Engineer: A tyrosine on one of the target's helices marks this site, with a serine and an arginine beside it. The target is an HTH marR-type domain-containing protein from Bacilli, and the binder is an 87-residue minibinder.

Target sequence: MNQEELAKIRRFNRDYVLILGILNNSMKDLDYSLTEGRVIFEVGNGSHVIANQLATKLHIDRSYLNRLINKLAKDGLLSKTASESDNRVKILNLTTQGRKALREINHQNDLFTSELFSQFSADERHKIINSMELITNRLL

Starting binder: GVEEIVRRVRDYLGEPAARQAQRGLYMVDLLGPDPDNIAYKRIRELVDLIRRTDDPDEVKEYVFQLFEAIEDYIMYKLYGKEPRRYQ

Co-folded model of the target and the binder:
Amino acid sequence: MNQEELAKIRRFNRDYVLILGILNNSMKDLDYSLTEGRVIFEVGNGSHVIANQLATKLHIDRSYLNRLINKLAKDGLLSKTASESDNRVKILNLTTQGRKALREINHQNDLFTSELFSQFSADERHKIINSMELITNRLL
Amino acid sequence: GVEEIVRRVRDYLGEPAARQAQRGLYMVDLLGPDPDNIAYKRIRELVDLIRRTDDPDEVKEYVFQLFEAIEDYIMYKLYGKEPRRYQ
């Protein structure tokens, strides 16, 4: 890679921290951390969600994820049930309260995202979204 | 430095925890220091504890508290949200 390309990537890395703050502004008013919100989202949108697979997907330590899951369960948002095939394996589900939390998270995020992007043309939004998908698909 | 702490996390907890610590501490560096913020102070304290502690169970607990403090600092720097721990 040449120095111009390296410099552009360094600048993006520093600027992207601010962009993450902008894109996640709706989390400011919620009682969940970013990671807790991701756990609620993944459990609610998945089927037969297993903690070990979720830790791998989220790129976080398995024991740390179990600590978060236990906290969310104590708060009444998650439940754990034993897998039929292996009772040492726990399947994660949202409770009724957890599903309400997921709907609130999604609703607030959708409202904020729609407002943030309302000043872009459809063509600009398409380009931005495609760039985000390219980054995600190639680097995750 | 950061490399020393990441190595200790790897030795005690394994590669996934080490990578999580590395990403988190890099993010703290990008956000910049805030010596008066309680989450930042806690991060520095926990880094010192992880460096000096040889009991595996204590290291594990300090590392998990480090992950929590890092997220609190991110929320503070981006949104001004007060940490809910460290009292």

How should I read the results?

Analyst: Every structure and outcome here is a computed picture of the interface, with no laboratory measurement behind it. Each candidate mutates the best design so far and is compared with it.

Engineer: What does Lys81Ile do, in the binder loop after helix 4?

Analyst: It is predicted to be deleterious and is dropped. Lysine hydrogen-bonds to the backbone of target Leu30, whereas isoleucine rests against target Lys28. That packing seems a poor exchange for the polar link.

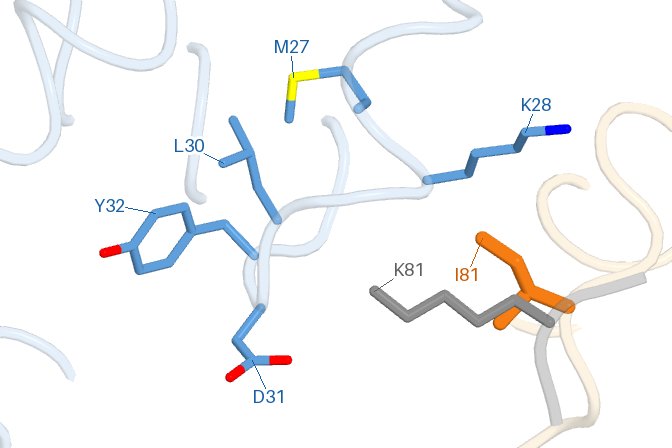
Lys81Ile near target Lys28 and Leu30, with the old side chain gray, the new one orange and target residues blue. In every panel, a dashed line is a polar contact in that particular model; the text goes by what most predictions agree on, which may be fewer bonds.

Engineer: What about Gln20Asp in helix 2, Glu61Asp in helix 4 and Arg84Lys in the tail?

Analyst: Together they are computed to be highly unfavorable and are discarded. Binder Gln20 originally lies against target Ile60 and bonds to the backbone of target Asp61, while binder Glu61 forms a salt bridge with target Arg67. Binder Arg84 has no lasting contact. Shorter side chains may not reach, but the candidate has no reliable placement to show this.

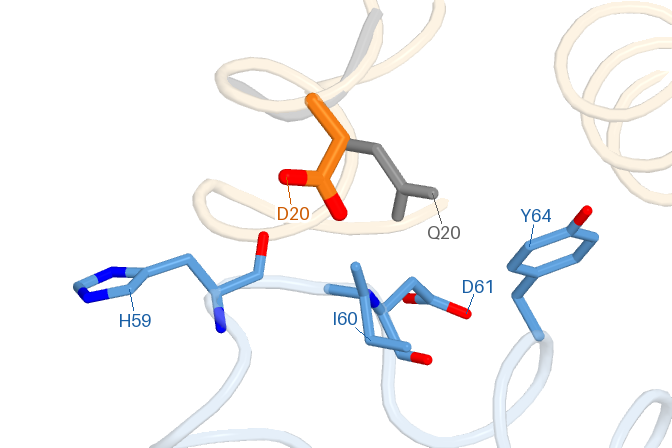
Gln20Asp near target Ile60 and Asp61, with the candidate overlaid on the earlier pose.

Engineer: And Phe64Val, Glu68Gln and Leu78Thr, all in helix 4?

Analyst: The modelled interaction gets much weaker, so the starting design stays. There, binder Phe64 sits against target Ser63, Arg67 and Tyr64, the tyrosine you mention. Binder Glu68 touches that ring and pairs with the arginine, and binder Leu78 covers target Val17 and Gly21. The candidate cannot be placed confidently, perhaps because it sheds nonpolar bulk and a charge at once.

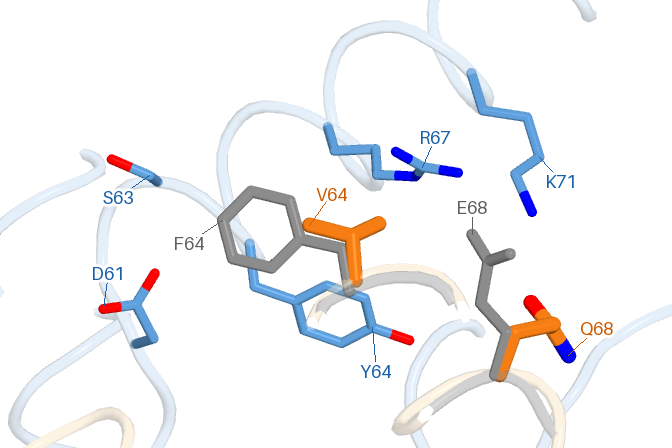
Phe64Val and Glu68Gln near target Ser63, Tyr64 and Arg67, superimposed on the earlier pose.

Engineer: How does Arg23Glu fare in helix 2?

Analyst: It is predicted to be neutral and is not adopted. Arginine leans on target His59 and bonds to its backbone. Glutamate also hydrogen-bonds to that histidine, which may be why reversing the charge matters little.

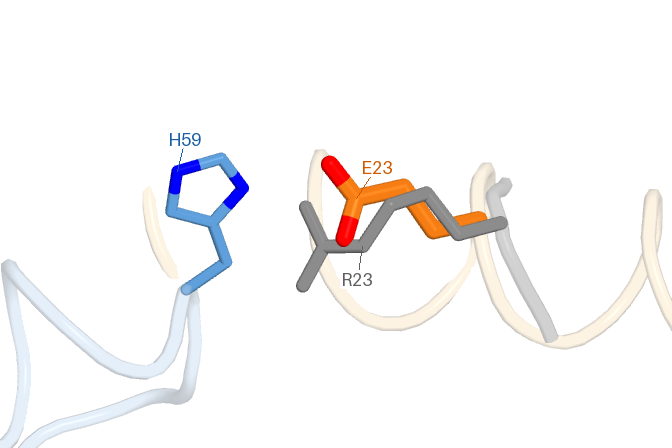
Arg23Glu beside target His59.

Engineer: What happens with Tyr79Leu, near the end of helix 4?

Analyst: The modelled interaction gets stronger, making this the best design so far. Tyrosine contacts target Gly21, Asn24, Asn25 and Lys28. Leucine exchanges Asn25 for Met27, suggesting that a compact nonpolar side chain fits this patch better. Binder Lys81 also gains packing against target Lys28, while binder Leu30 eases away from target Val17.

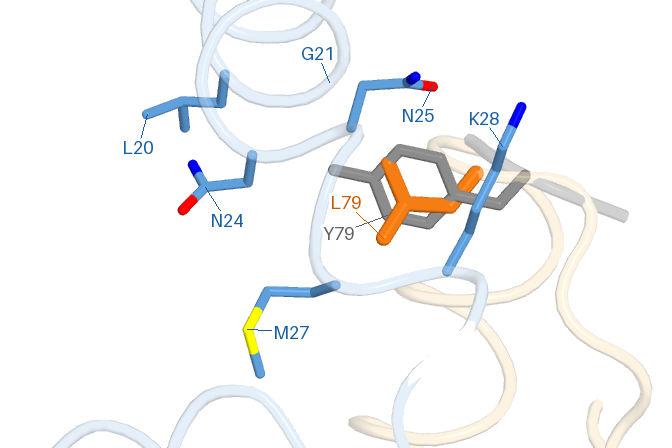
Tyr79Leu among target Gly21, Asn24, Asn25, Met27 and Lys28.

Engineer: How about Leu30Asn in helix 2 with Lys81Pro?

Analyst: The pair is predicted to be severely damaging and is rejected. Binder Leu30 only grazes target Val17, but binder Lys81 meets target Lys28 and bonds to the backbone of target Leu30 and Tyr32. Proline cannot donate those bonds, a plausible cause, though the pose is uncertain and the mutations come together.

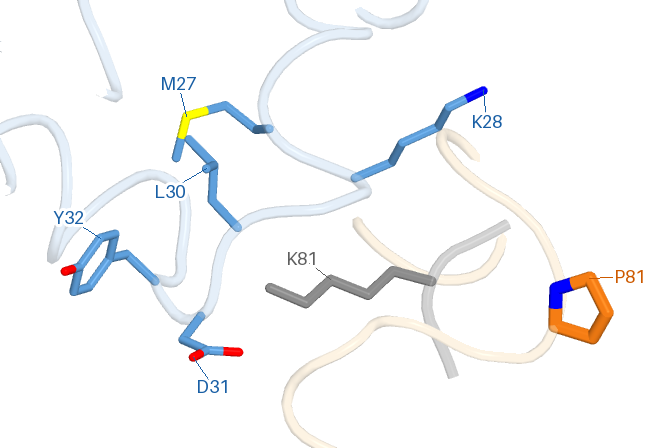
Lys81Pro near target Lys28, Leu30 and Tyr32, overlaid on the earlier pose.

Engineer: What comes of Pro33Val in a loop, with Glu68Asp and Met75Gln in helix 4?

Analyst: The set is predicted to be beneficial, and all three carry forward. Binder Met75 simply packs against target Leu34. Glutamine keeps that contact, reaches target Ser33 and hydrogen-bonds to the Leu34 backbone. Binder Asp68 retains the salt bridge to target Arg67 and trades packing against target Tyr64 for a hydrogen bond. Binder position 33 makes no steady contact either way. The new bonds may explain the gain, but no mutation can be credited alone.

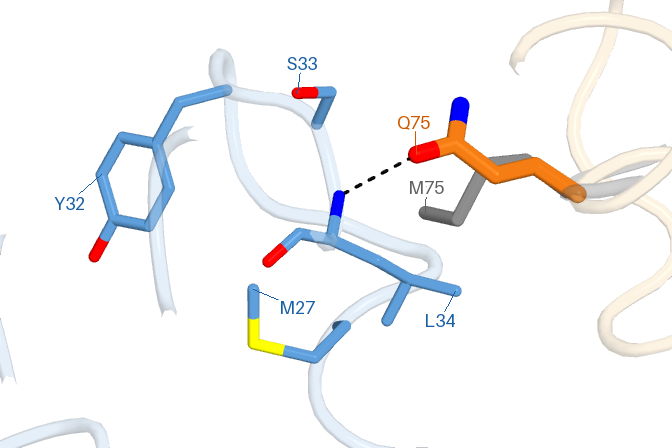
Met75Gln beside target Ser33 and Leu34.

Engineer: What if Arg23Glu comes with Ile74Thr in helix 4?

Analyst: That is computed to be favorable, and both join the best design so far. The contacts do not readily explain it. Binder Glu23 loses arginine's backbone bond and only brushes target His59, while binder position 74 stays out of steady contact. Binder Arg19 now meets the histidine, and binder Asp68 gains packing against target Tyr64 but loses its salt bridge. Since Arg23Glu alone is neutral in the starting design, the gain could reflect the threonine, the combination or the changed background.

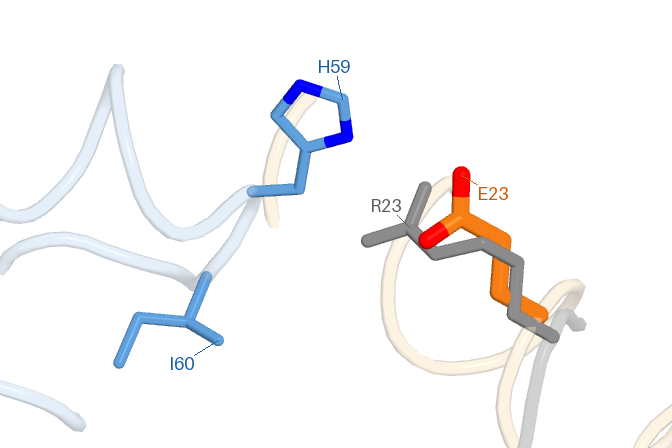
Arg23Glu near target His59 and Ile60.

Engineer: And Phe64His with Glu71Trp, both in helix 4?

Analyst: They are predicted to be strongly deleterious, and neither is kept. Binder Glu71 hydrogen-bonds to target Ser33 and Thr35 and to the backbone of target Leu34 and Thr35. A carboxylate suits such a helix start, with its exposed amides, and tryptophan cannot imitate it. Histidine also puts a more polar ring where binder Phe64 meets target Tyr64. No dependable pose emerges, and either mutation could be responsible.

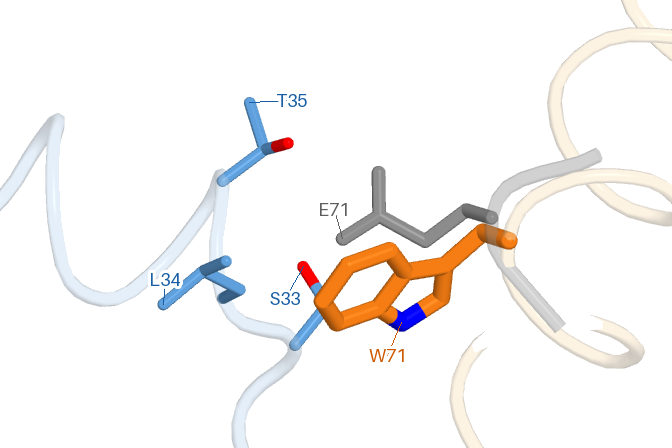
Glu71Trp beside target Ser33, Leu34 and Thr35.

Engineer: How do Gln20Pro, Glu71Gln and Lys81Arg do?

Analyst: The modelled interaction becomes far weaker, so they are set aside. Proline may distort helix 2 where it meets target Ile60 and Asp61, glutamine removes the charge facing target Ser33 and Thr35, and arginine reshapes the group bonding to target Leu30 and Tyr32. Without a trustworthy placement, these remain possibilities.

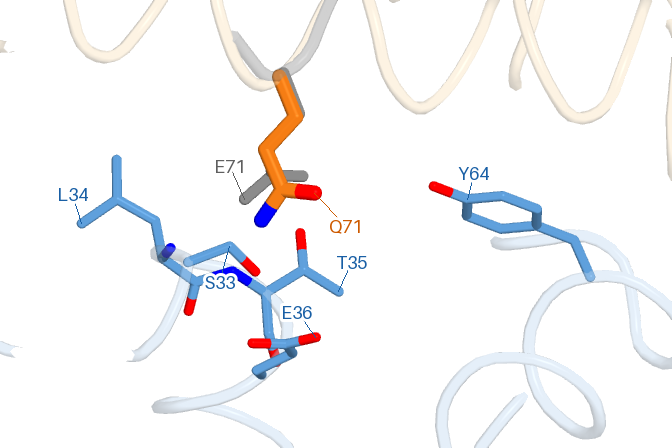
Glu71Gln near target Ser33, Leu34 and Thr35, superimposed on the earlier pose.

Engineer: What about Leu13Val in helix 1 with Glu23Trp?

Analyst: This candidate is computed to be unfavorable and goes no further. Binder position 13 skims target Asp61 with either side chain, and tryptophan loses the faint touch on target His59. Binder Arg19 and Asp68 lose their packing against target His59 and Tyr64, respectively. Those losses may outweigh new contacts from binder Met27 to target Val17 and binder Phe64 to target Asp61.

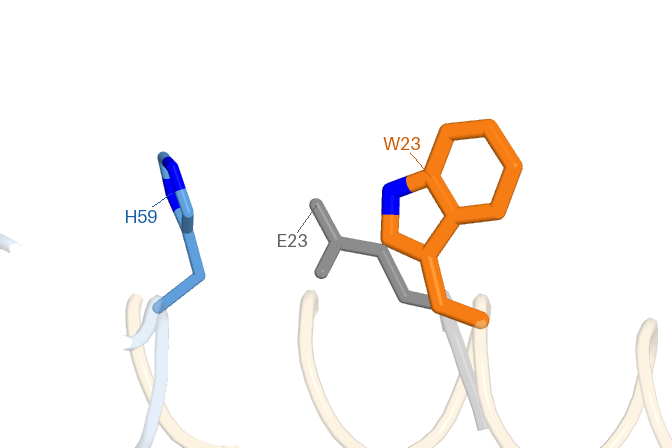
Glu23Trp near target His59.

Engineer: And Glu71Met with Gln75Asn?

Analyst: They are predicted to be damaging and are not retained. Methionine touches target Ser33 and Leu68 but makes none of glutamate's hydrogen bonds. Asparagine keeps the Ser33 contact and the backbone bond to target Leu34, but no longer packs against that leucine. Binder Asp29 gains a salt bridge and backbone bond with target Arg14, apparently too little to compensate.

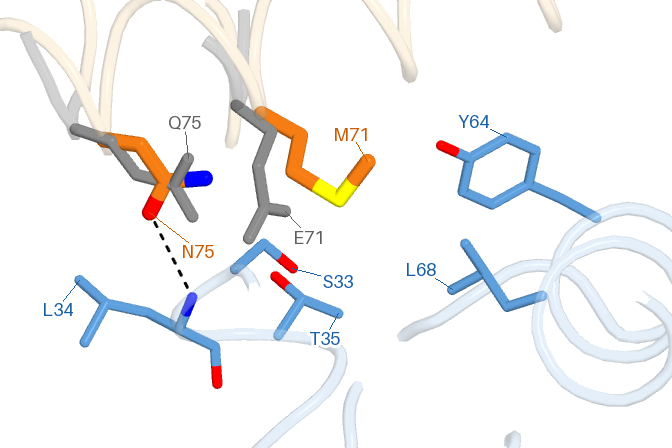
Glu71Met and Gln75Asn near target Ser33, Leu34, Thr35 and Leu68.

Engineer: What does Leu31Asp do in helix 2?

Analyst: The modelled interaction weakens, so leucine stays. It packs against target Val17, whereas aspartate finds no steady partner, probably because a charge suits that nonpolar spot poorly. Elsewhere, binder Asp68 regains its salt bridge to target Arg67, and binder Arg19 loses its packing against target His59.

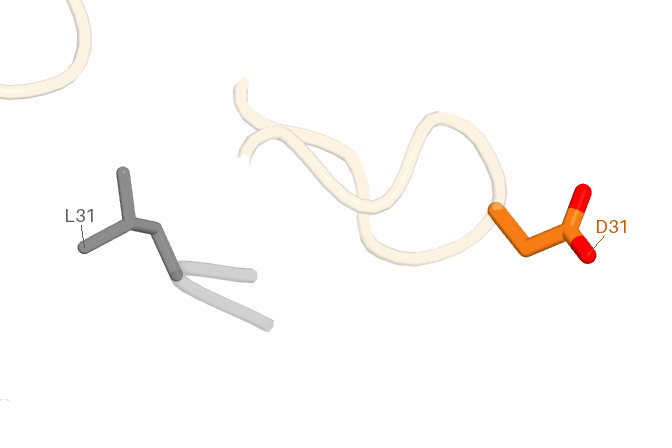
Leu31Asp, with the old binder overlaid on the new pose and no target residue close enough to draw.

Engineer: How about Pro16Arg in helix 2, with Lys60Gly and Asp68Ile in helix 4?

Analyst: The trio is computed to be very unfavorable and is dropped. Where proline just brushes target Asp61, arginine bonds to target Thr56 and lies against Ile60 and Asp61, but nears the target's like-charged Arg62. Glycine swaps a faint touch on target Ser63 for one on Arg67 and may loosen the helix. Isoleucine loses the bond to target Tyr64 and scarcely reaches it. Binder Arg19, Phe64 and Glu71 lose contacts too, so the cause may be shared.

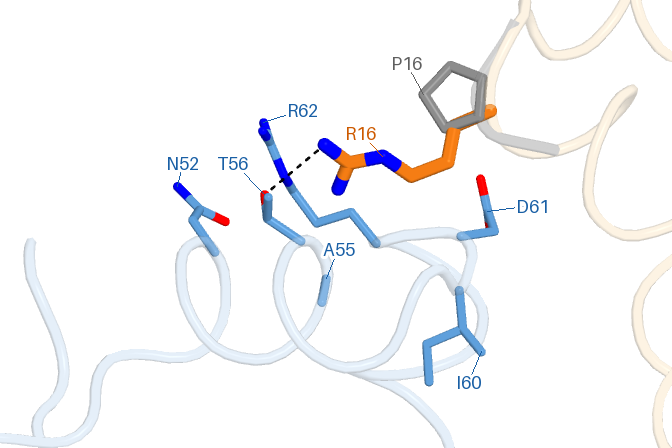
Pro16Arg among target Thr56, Ile60, Asp61 and Arg62.

Engineer: What of Leu13Tyr with Glu23Tyr?

Analyst: That pair is predicted to be deleterious and is left out. Binder Tyr13 turns a glancing contact with target Asp61 into packing and a hydrogen bond, but binder Tyr23 has no steady partner. Binder Arg19 stops packing against target His59, and binder Glu71 loses its bond to the target Leu34 backbone, which may outweigh the gain.

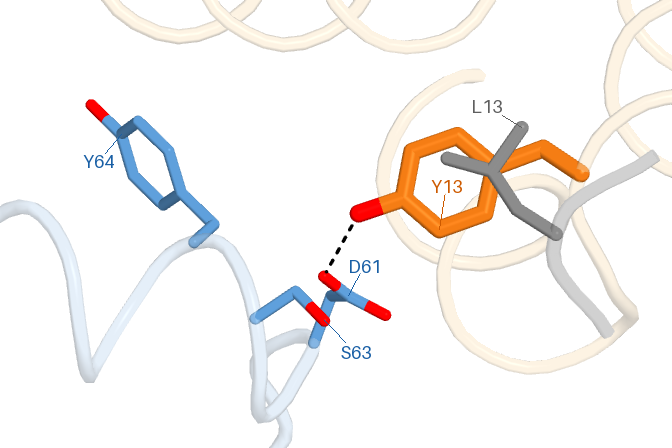
Leu13Tyr near target Asp61, Ser63 and Tyr64.

Engineer: And Glu71Tyr by itself?

Analyst: It is predicted to be severely damaging, so glutamate remains. Tyrosine rests against target Thr35 and Tyr64, but the hydrogen bonds to target Ser33, Leu34 and Thr35 vanish. This isolates position 71 and suggests that packing cannot replace its polar network.

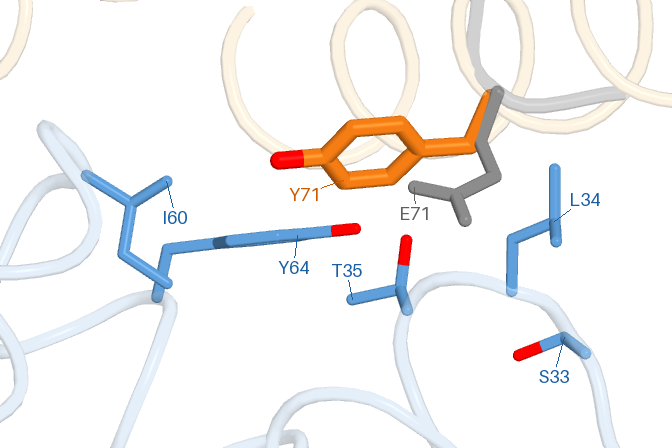
Glu71Tyr near target Ser33, Leu34, Thr35 and Tyr64.

Engineer: What does Glu61Asp do alone?

Analyst: It is predicted to be tolerated, with no clear gain, and is not adopted. The shorter acid loses the salt bridge to target Arg67, but binder Asp68 picks one up, possibly compensating.

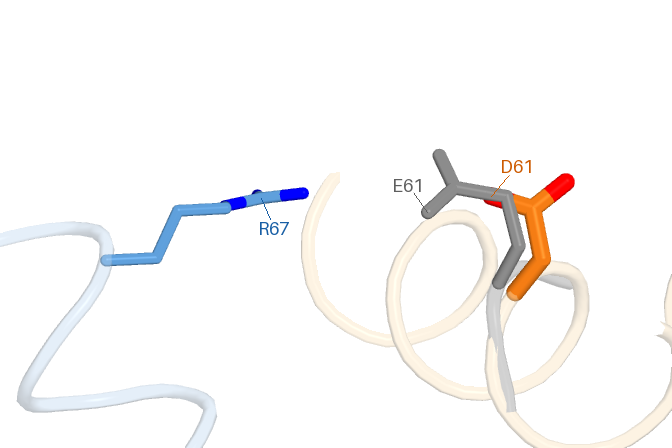
Glu61Asp beside target Arg67.

Engineer: How do Leu13Met, Ala17Ser in helix 2, and Asp68Gly fare?

Analyst: The modelled interaction gets much weaker, and none is kept. Methionine, like leucine, only skims target Asp61, while serine adds a hydrogen bond to alanine's packing there. Glycine bonds to target Tyr64 through its backbone but loses aspartate's packing and may destabilize helix 4. Binder Phe64 gains contact with target Asp61, while binder Arg19 and Glu71 again lose their respective His59 packing and Leu34 bond. Glycine is a plausible but unproven cause.

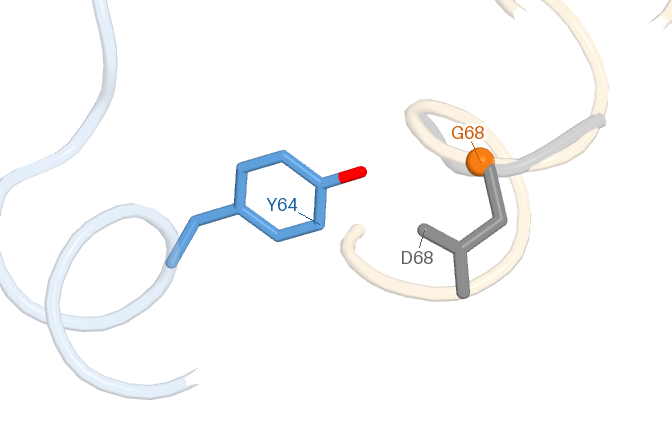
Asp68Gly beside target Tyr64.

Engineer: Which design is best overall?

Analyst: The one carrying Arg23Glu, Pro33Val, Glu68Asp, Ile74Thr, Met75Gln and Tyr79Leu. It is computed to be far more favorable than the start, with a confidently predicted interface.

Its sequence: GVEEIVRRVRDYLGEPAARQAQEGLYMVDLLGVDPDNIAYKRIRELVDLIRRTDDPDEVKEYVFQLFDAIEDYTQYKLLGKEPRRYQ

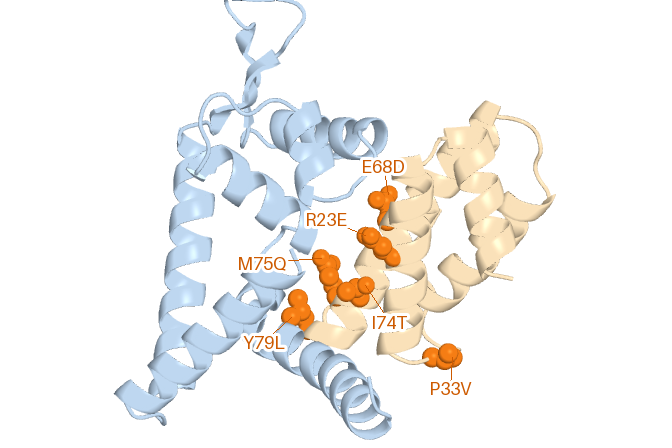
The whole final complex, with the target pale blue, the binder pale orange and side chains that differ from the start as orange spheres.

Engineer: What does this target want from a binder?

Analyst: The predictions favor an interface carried by binder helix 4. Its Glu71 offers a carboxylate to target Ser33, Leu34 and Thr35, with the amide of binder Gln75 alongside. Binder Phe64, Phe67 and Asp68 surround target Tyr64 with aromatic rings and a short hydrogen-bonding acid, and an acid lies within reach of target Arg67. Binder Leu31 and Leu78 cover target Val17, while leucine is preferred to tyrosine at 79, near target Met27. At the edges, binder Lys81 and Gln20 bond to the backbone of target loops, and binder Arg19 meets target His59.

Single mutations argue against tyrosine at binder position 71, aspartate at 31 and isoleucine at 81. Combined mutations argue less firmly against other replacements for Glu71, smaller residues at 64, aromatics at 23, and new glycine or proline in the contacting helices. The predictions favor keeping polar groups on the target's exposed backbone and nonpolar side chains on its hydrophobic patches.